Reading a nanobody interface on the Gin protein

A leucine in an acidic loop of the target meets the starting nanobody in two ways, through its greasy side chain and through backbone hydrogen bonds. The target is Gin, the inhibitor of sigma-G from Bacillales. All structures here are models, and every statement about binding is a prediction drawn from the modeled interface, not a measurement.

Target sequence: MTSIIDRMISINNYKNKVKWCVICDQGWVEILKEAKSNKLILCCSECESTWEHPNYVHNAEKASSTDELLVEPDDDEIKHWEKYIIER

Starting nanobody: EVQLVESGGGLVQPGGSLRLSCAASGFTDSRNIMAWFRQAPGKEREGVSGIWAPDDITYYADSVKGRFTISSDNAKNTVYLQMNSLRPEDTAVYYCARGRRKILRFYNESYYDYWGKGTLVTVSS

Backbone model:
Amino acid sequence: MTSIIDRMISINNYKNKVKWCVICDQGWVEILKEAKSNKLILCCSECESTWEHPNYVHNAEKASSTDELLVEPDDDEIKHWEKYIIER
Amino acid sequence: EVQLVESGGGLVQPGGSLRLSCAASGFTDSRNIMAWFRQAPGKEREGVSGIWAPDDITYYADSVKGRFTISSDNAKNTVYLQMNSLRPEDTAVYYCARGRRKILRFYNESYYDYWGKGTLVTVSS
């Protein structure tokens, strides 16, 4: 049986979406995690602009960038930011 | 010209080993994710393993953990997949893929822009 995660991935290519990107207007800003520091970060999956907190993702002037590898966090890791996710 | 060329596939008995290679050329940015995917007959293509070479951060599908090892030789722009303890269910065409971003989703094909043509691995008595 294909796992529930695999089926969800084949239907929806974005997870933990917070806002349509105001920088590039071509992708979603998602909650991701820096692989080395384990720090949560907001990142557009298309242009890779980053923000430190979901409250700032509408603000292009607070956008930055990172050279870190970004990975998907576990549900437990993001539970304090779940209220910002518009589609799970 | 951008190319990914897989090699090392073949016929092997259950319990055997194979080492796949993926030679990359024509890329100007070395800070990308490389991954192996596989597609068995009649099945959807699935992620097998991925590597972020700058920091040697590796990922594996649960079905291959402990049996497969991904590695890279940055001087040769080559990624390897060492496959040990092979099983009949590992039979598939194996594809090398290169991600366009720093986001690791080794099981999500849409995050990989460049693909090799594949190399066939057959595990059969």

Residues are numbered sequentially along each chain, not by an antibody scheme. That leucine is the target's Leu70, and the binder's CDR3 loop runs alongside it. Next door, the target's Leu69 meets side chains from CDR1 and CDR2, while its Glu30, Glu46, Glu48 and Glu72 pair with positive charges in CDR3. Each mutant is made from the best design so far and compared with it, and every swap is in the binder.

What happens when I103G and Y107F are made together in CDR3? Ile103 packs against the target's Leu32, Ser45 and Leu70, and Tyr107 hydrogen-bonds to its Glu72. Computed binding goes down, and the model cannot place the nanobody reliably. Glycine has no side chain to cover the leucines and phenylalanine lacks tyrosine's hydroxyl, so either loss could be responsible.

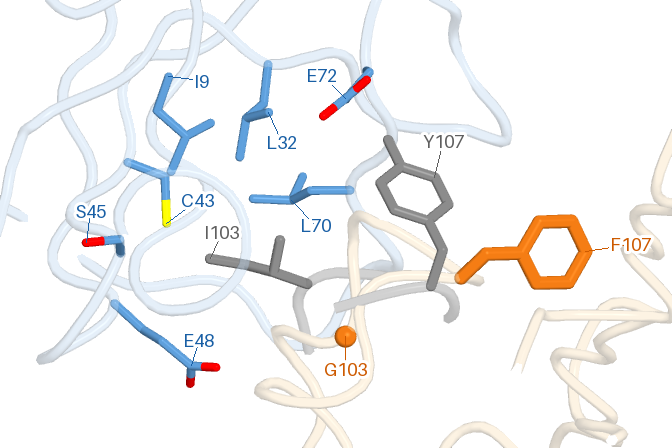
I103G and Y107F near the target's Leu32, Ser45, Leu70 and Glu72, with old side chains gray, new ones orange and target residues blue. Throughout, dashed lines are the polar contacts of just the one model drawn; only those that persist from model to model count as bonds in the text.

How does the design respond to R101P with I103L? Besides the packing of Ile103, this involves CDR3's Arg101, which hydrogen-bonds to the backbone of the target's Ser45 and Glu46, forms a salt bridge with Glu46 and lies against Glu48. The pair is predicted to be deleterious, with no dependable bound structure. Proline removes a charge and constrains the loop, while leucine branches differently from isoleucine; their effects cannot be separated here.

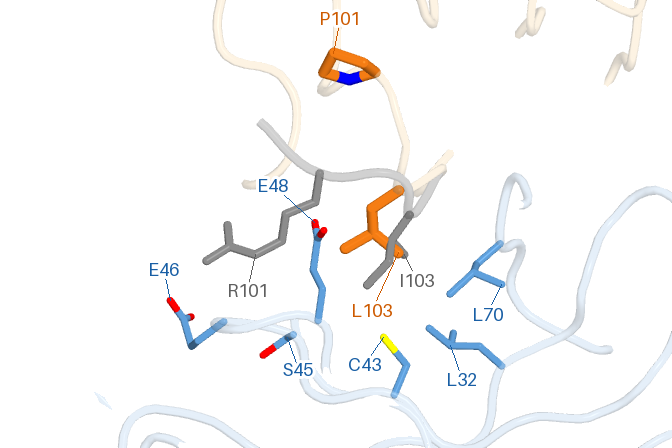
R101P and I103L beside the target's Leu32, Ser45, Glu46, Glu48 and Leu70.

What does I57V do in CDR2, where Ile57 rests on the target's Leu69? This mutant is expected to be a weaker binder, and its placement becomes uncertain. Valine is just one carbon smaller, so the starting design may depend on close hydrophobic cover of Leu69, though there are no reliable new contacts to confirm this.

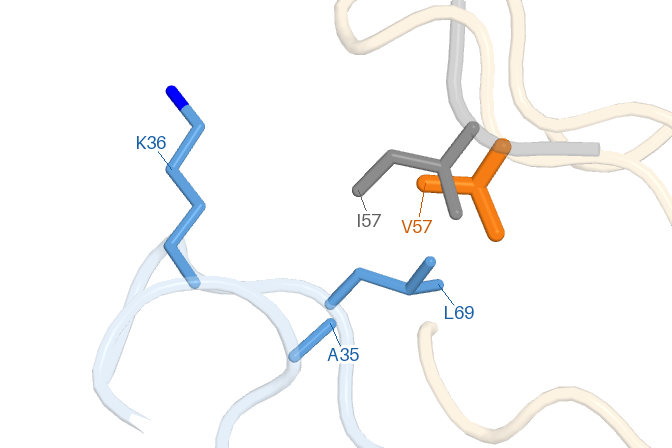
I57V with the target's Ala35, Lys36 and Leu69.

Does N108G change anything, given that Asn108 in CDR3 grazes the target's Asn13? The swap is predicted to be neutral and is not kept. Glycine also only brushes Asn13. Elsewhere, gains and losses seem to balance: the binder's Lys102, for example, trades its salt bridge with the target's Glu48 for one with Asp67.

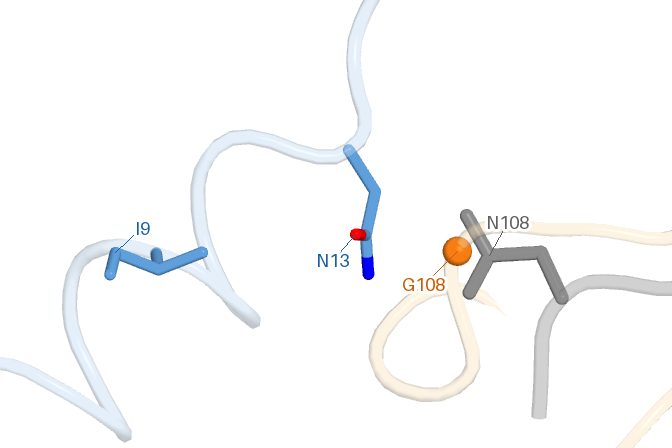
N108G near the target's Ile9 and Asn13.

What about I57M with I103V? The two isoleucines touch different patches of the target, Ile57 at Leu69 and Ile103 at Leu32, Ser45 and Leu70. Computed binding goes down, and no trustworthy arrangement emerges. Both replacements are hydrophobic, which suggests that shape matters as well as greasiness at one or both positions.

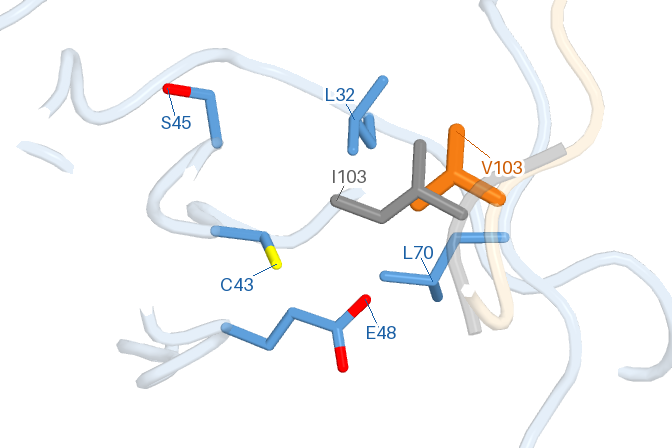
I103V among the target's Leu32, Cys43, Ser45 and Leu70.

How does R31W fare in CDR1, where Arg31 hydrogen-bonds to the backbone of the target's Asp67? Computed binding stays about level, and the starting design stands. Tryptophan finds no lasting partner, and the salt bridge from the binder's Lys102 to the target's Glu48 also disappears. Neither lost interaction seems essential.

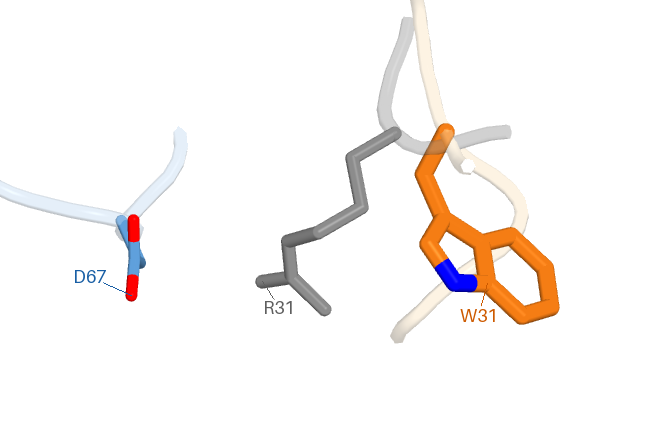
R31W next to the target's Asp67.

What follows from I103Q with S110W, both in CDR3? Ile103 lies on the target's Leu32 and Leu70, whereas Ser110 only skims its Asn13. The result is expected to be a weaker binder, which the model cannot seat with confidence. A polar amide probably suits the two leucines poorly, but the bulky tryptophan could also interfere.

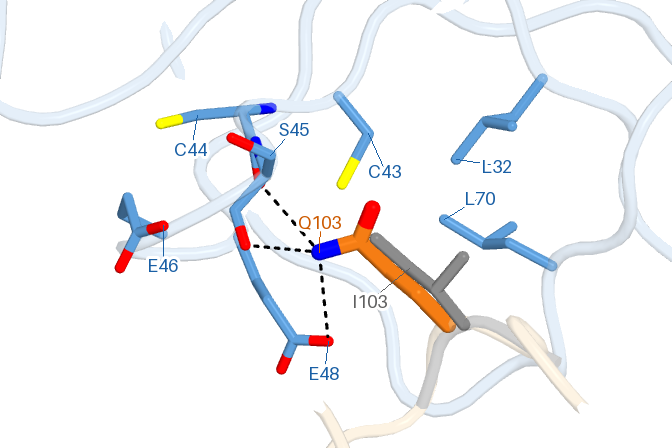
I103Q with the target's Leu32, Cys43, Ser45 and Leu70.

Where do W52I and I57D take the design? Trp52 and Ile57, both in CDR2, pack on the target's Leu69. These swaps are predicted to be deleterious, and the binding geometry is left unresolved. One removes a broad ring and the other puts a negative charge beside a leucine in an acidic loop, so both plausibly spoil the hydrophobic contact.

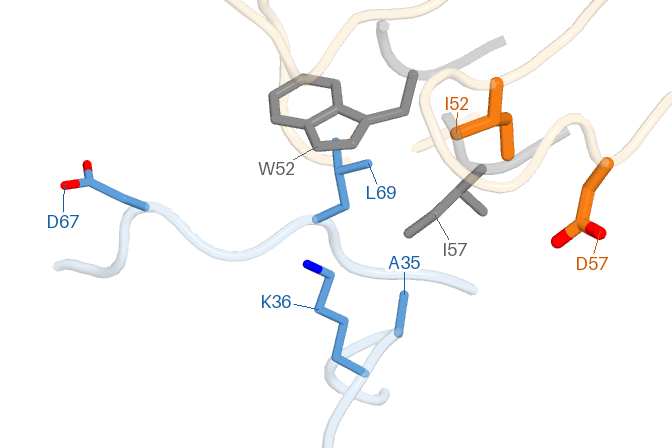
W52I and I57D around the target's Lys36, Asp67 and Leu69.

What is the effect of K102I together with N108G? Asn108 grazes the target's Asn13. Lys102 in CDR3 forms a salt bridge with the target's Glu48, packs on Asp67, and uses its own backbone to hydrogen-bond to Glu48 and Leu70. The combination is predicted to be neutral and is set aside. Isoleucine keeps both backbone bonds and lies against Glu48, Thr66 and Leu70, while glycine makes no steady contact. Since N108G alone also changes little, the charge at 102 appears dispensable, perhaps because new packing replaces it.

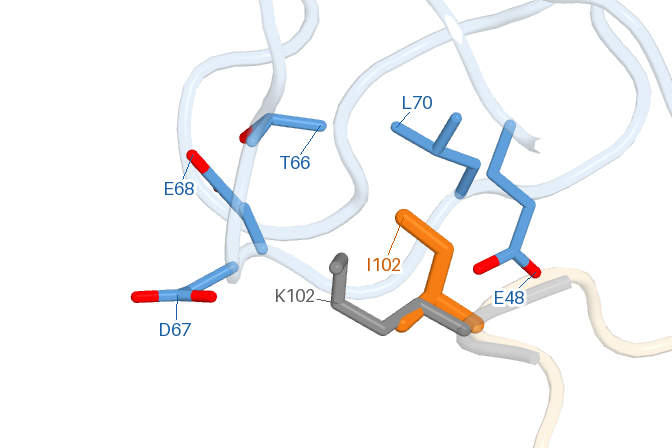
K102I beside the target's Glu48, Thr66, Asp67 and Leu70.

What does L104F bring to CDR3? Leu104 packs on the target's Val71 and shares a backbone hydrogen bond with Leu70. Computed binding goes up, and this mutant becomes the best design so far. Phenylalanine keeps both interactions and also reaches the target's Leu69. Elsewhere, the binder's Lys102 picks up Thr66 and its Arg31 lets go of Asp67. The larger ring probably helps by covering more of the hydrophobic surface.

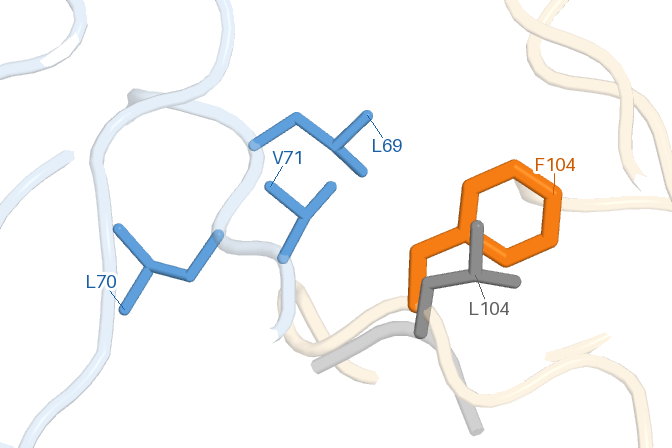
L104F against the target's Leu69, Leu70 and Val71.

With Phe104 in place, how do R101S and S110L perform? Arg101 bonds to the backbone of the target's Ser45 and pairs with Glu46, while Ser110 has no steady partner. The mutant is expected to be a weaker binder. Ser101 only packs on the target's Glu48, and Leu110 finds its Ile11. The nanobody also shifts, and its Tyr107 loses the bond to Glu72. The missing arginine is a likely cause, though the new leucine might contribute to the movement.

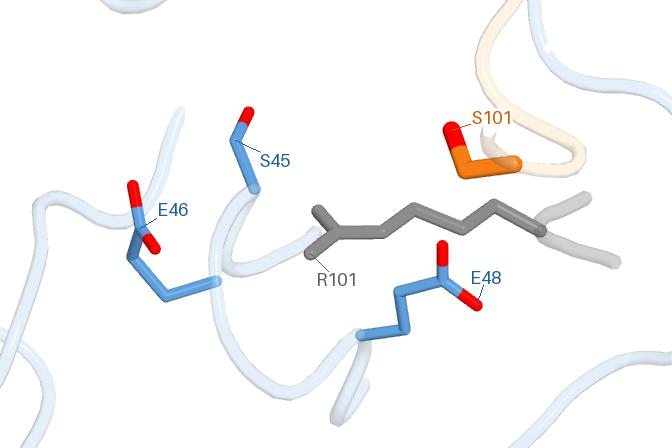
R101S near the target's Ser45, Glu46 and Glu48.

What comes of R105K with N108V? Arg105 in CDR3 forms salt bridges with the target's Glu30 and Glu72, and Asn108 now hydrogen-bonds to its Asn13 and the backbone of Asn12. Computed binding goes up sharply, and both swaps are carried forward. Lys105 keeps the Glu30 bridge, only packs on Glu72, and bonds to the backbone of Asn13, while Val108 packs on Asn13. The binder's Ile103 adds a contact with Cys43, and its Arg31 regains Asp67. The loop may be seated better, but these exchanges do not clearly explain so large a gain or assign it to one swap.

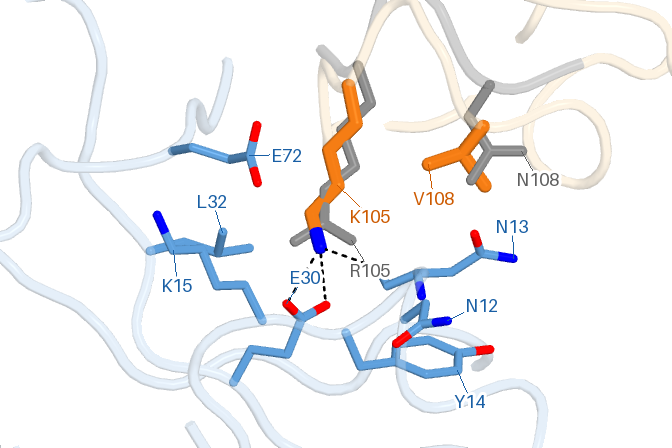
R105K and N108V with the target's Asn12, Asn13, Glu30 and Glu72.

What if G99S is combined with K105R? Gly99 in CDR3 has no steady contact, and Lys105 engages the target's Asn13, Glu30 and Glu72. This pair is predicted to be beneficial, making a new best design so far. Arginine keeps the lysine's contacts and restores the salt bridge to Glu72, plausibly because its broad charged tip can serve both glutamates. Ser99 also has no steady partner, so any contribution from it is probably indirect. The result hints that valine, more than lysine, drove the previous gain, although N108V is not tested alone.

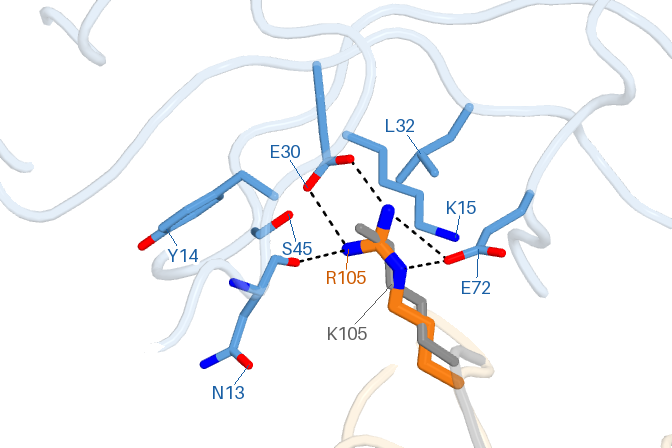
K105R among the target's Asn13, Glu30 and Glu72.

How does this design take K102H with F104K? Lys102 now forms a salt bridge with the target's Asp67 and touches Glu48 and Thr66, Phe104 packs on Leu69, and both bond to the backbone of Leu70. The mutant is expected to be a much weaker binder. The backbone bonds survive, His102 hydrogen-bonds to Glu48, and Lys104 lies on Leu69 and Val71. However, the Asp67 bridge is gone, the nanobody moves, and its Ile103, Arg105 and Tyr107 each lose a contact. Since position 102 tolerates isoleucine in the starting design, a charge on the hydrophobic patch at 104 is the likelier culprit, though histidine may share the blame.

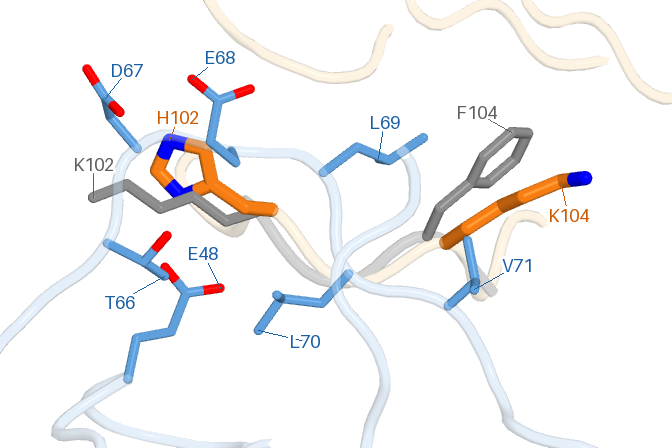
K102H and F104K along the target's Glu48, Asp67, Leu69, Leu70 and Val71.

What do R101I and Y107L do? Arg101 holds the target's Ser45 backbone and Glu46 and rests on Glu48, while Tyr107 both packs on and hydrogen-bonds to Glu72. Computed binding goes down steeply. Ile101 retains only the packing on Glu48, and Leu107 has no lasting contact. The binder's Asp55 pairs with the target's Lys36 but also comes close to the like-charged Glu68. Hydrocarbon side chains cannot supply the polar bonds these glutamates accept, which probably accounts for much of the loss.

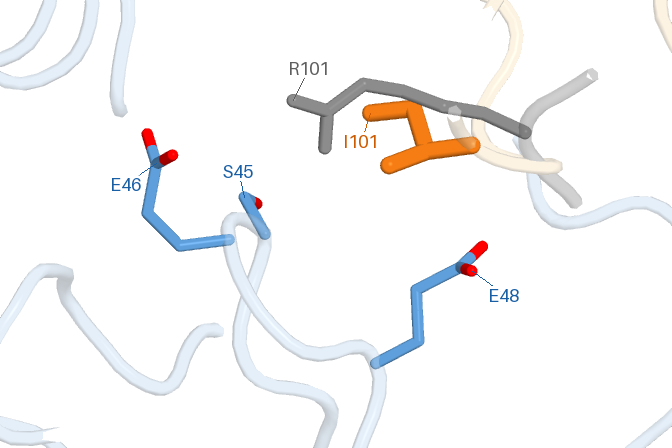
R101I beside the target's Ser45, Glu46 and Glu48.

What happens with Y59K and R101S? Tyr59 in CDR2 packs on the target's Val71, and Arg101 engages its Ser45, Glu46 and Glu48. The pair is predicted to be deleterious. Lys59 merely brushes Val71 and Glu72, and Ser101 hydrogen-bonds to Glu48 but no longer reaches Ser45 or Glu46. The binder's Lys102 also loses its bridge to Asp67. A few contacts appear elsewhere, including Ile57 on the target's Leu69, but apparently do not compensate.

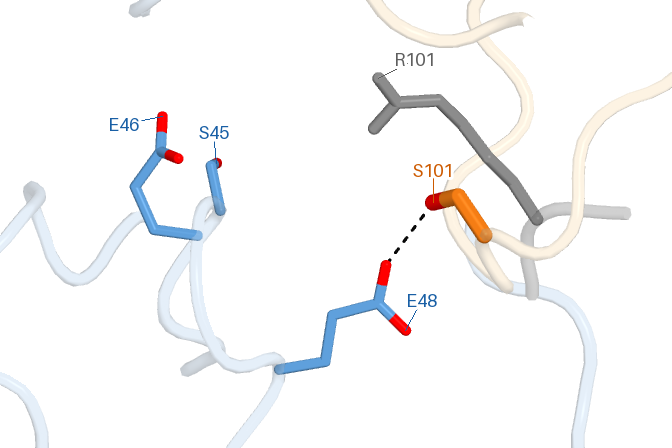
R101S with the target's Ser45, Glu46 and Glu48.

The best design overall carries G99S, L104F and N108V, with position 105 back at arginine. It is expected to be a much stronger binder than the start, and its interface is modeled with confidence.

Final nanobody: EVQLVESGGGLVQPGGSLRLSCAASGFTDSRNIMAWFRQAPGKEREGVSGIWAPDDITYYADSVKGRFTISSDNAKNTVYLQMNSLRPEDTAVYYCARSRRKIFRFYVESYYDYWGKGTLVTVSS

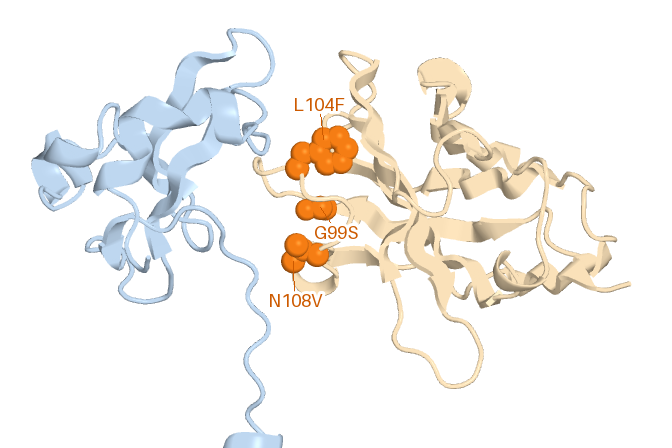
The final complex, with the target pale blue, the binder pale orange and side chains that differ from the start as orange spheres.

The predictions favor a CDR3 whose backbone bonds to the target's Leu70 from positions 102 and 104, with hydrophobic side chains close by. Ile103 covers the target's Leu32, Cys43, Ser45 and Leu70, and Phe104, the only gain isolated by a single swap, joins the binder's Ile33 and Trp52 on Leu69. Tyr59 covers the target's Val71. Ile57 is worth keeping too, since shortening it hurts the starting design, even though it has no steady contact in the final one.

Around this center, the models favor long polar side chains facing the target's acids: Arg101 for Glu46, Arg105 for Glu30 and Glu72, and Tyr107 for Glu72. Val108 against the target's Asn13 accompanies the largest step up, while positions 31 and 102 appear more forgiving. The changes to avoid are charges against the target's Leu69 and Val71 and replacements of the binder's Arg101, Ile103 or Tyr107. Every mutant with such a change is predicted to bind more weakly, although each also carries a second swap.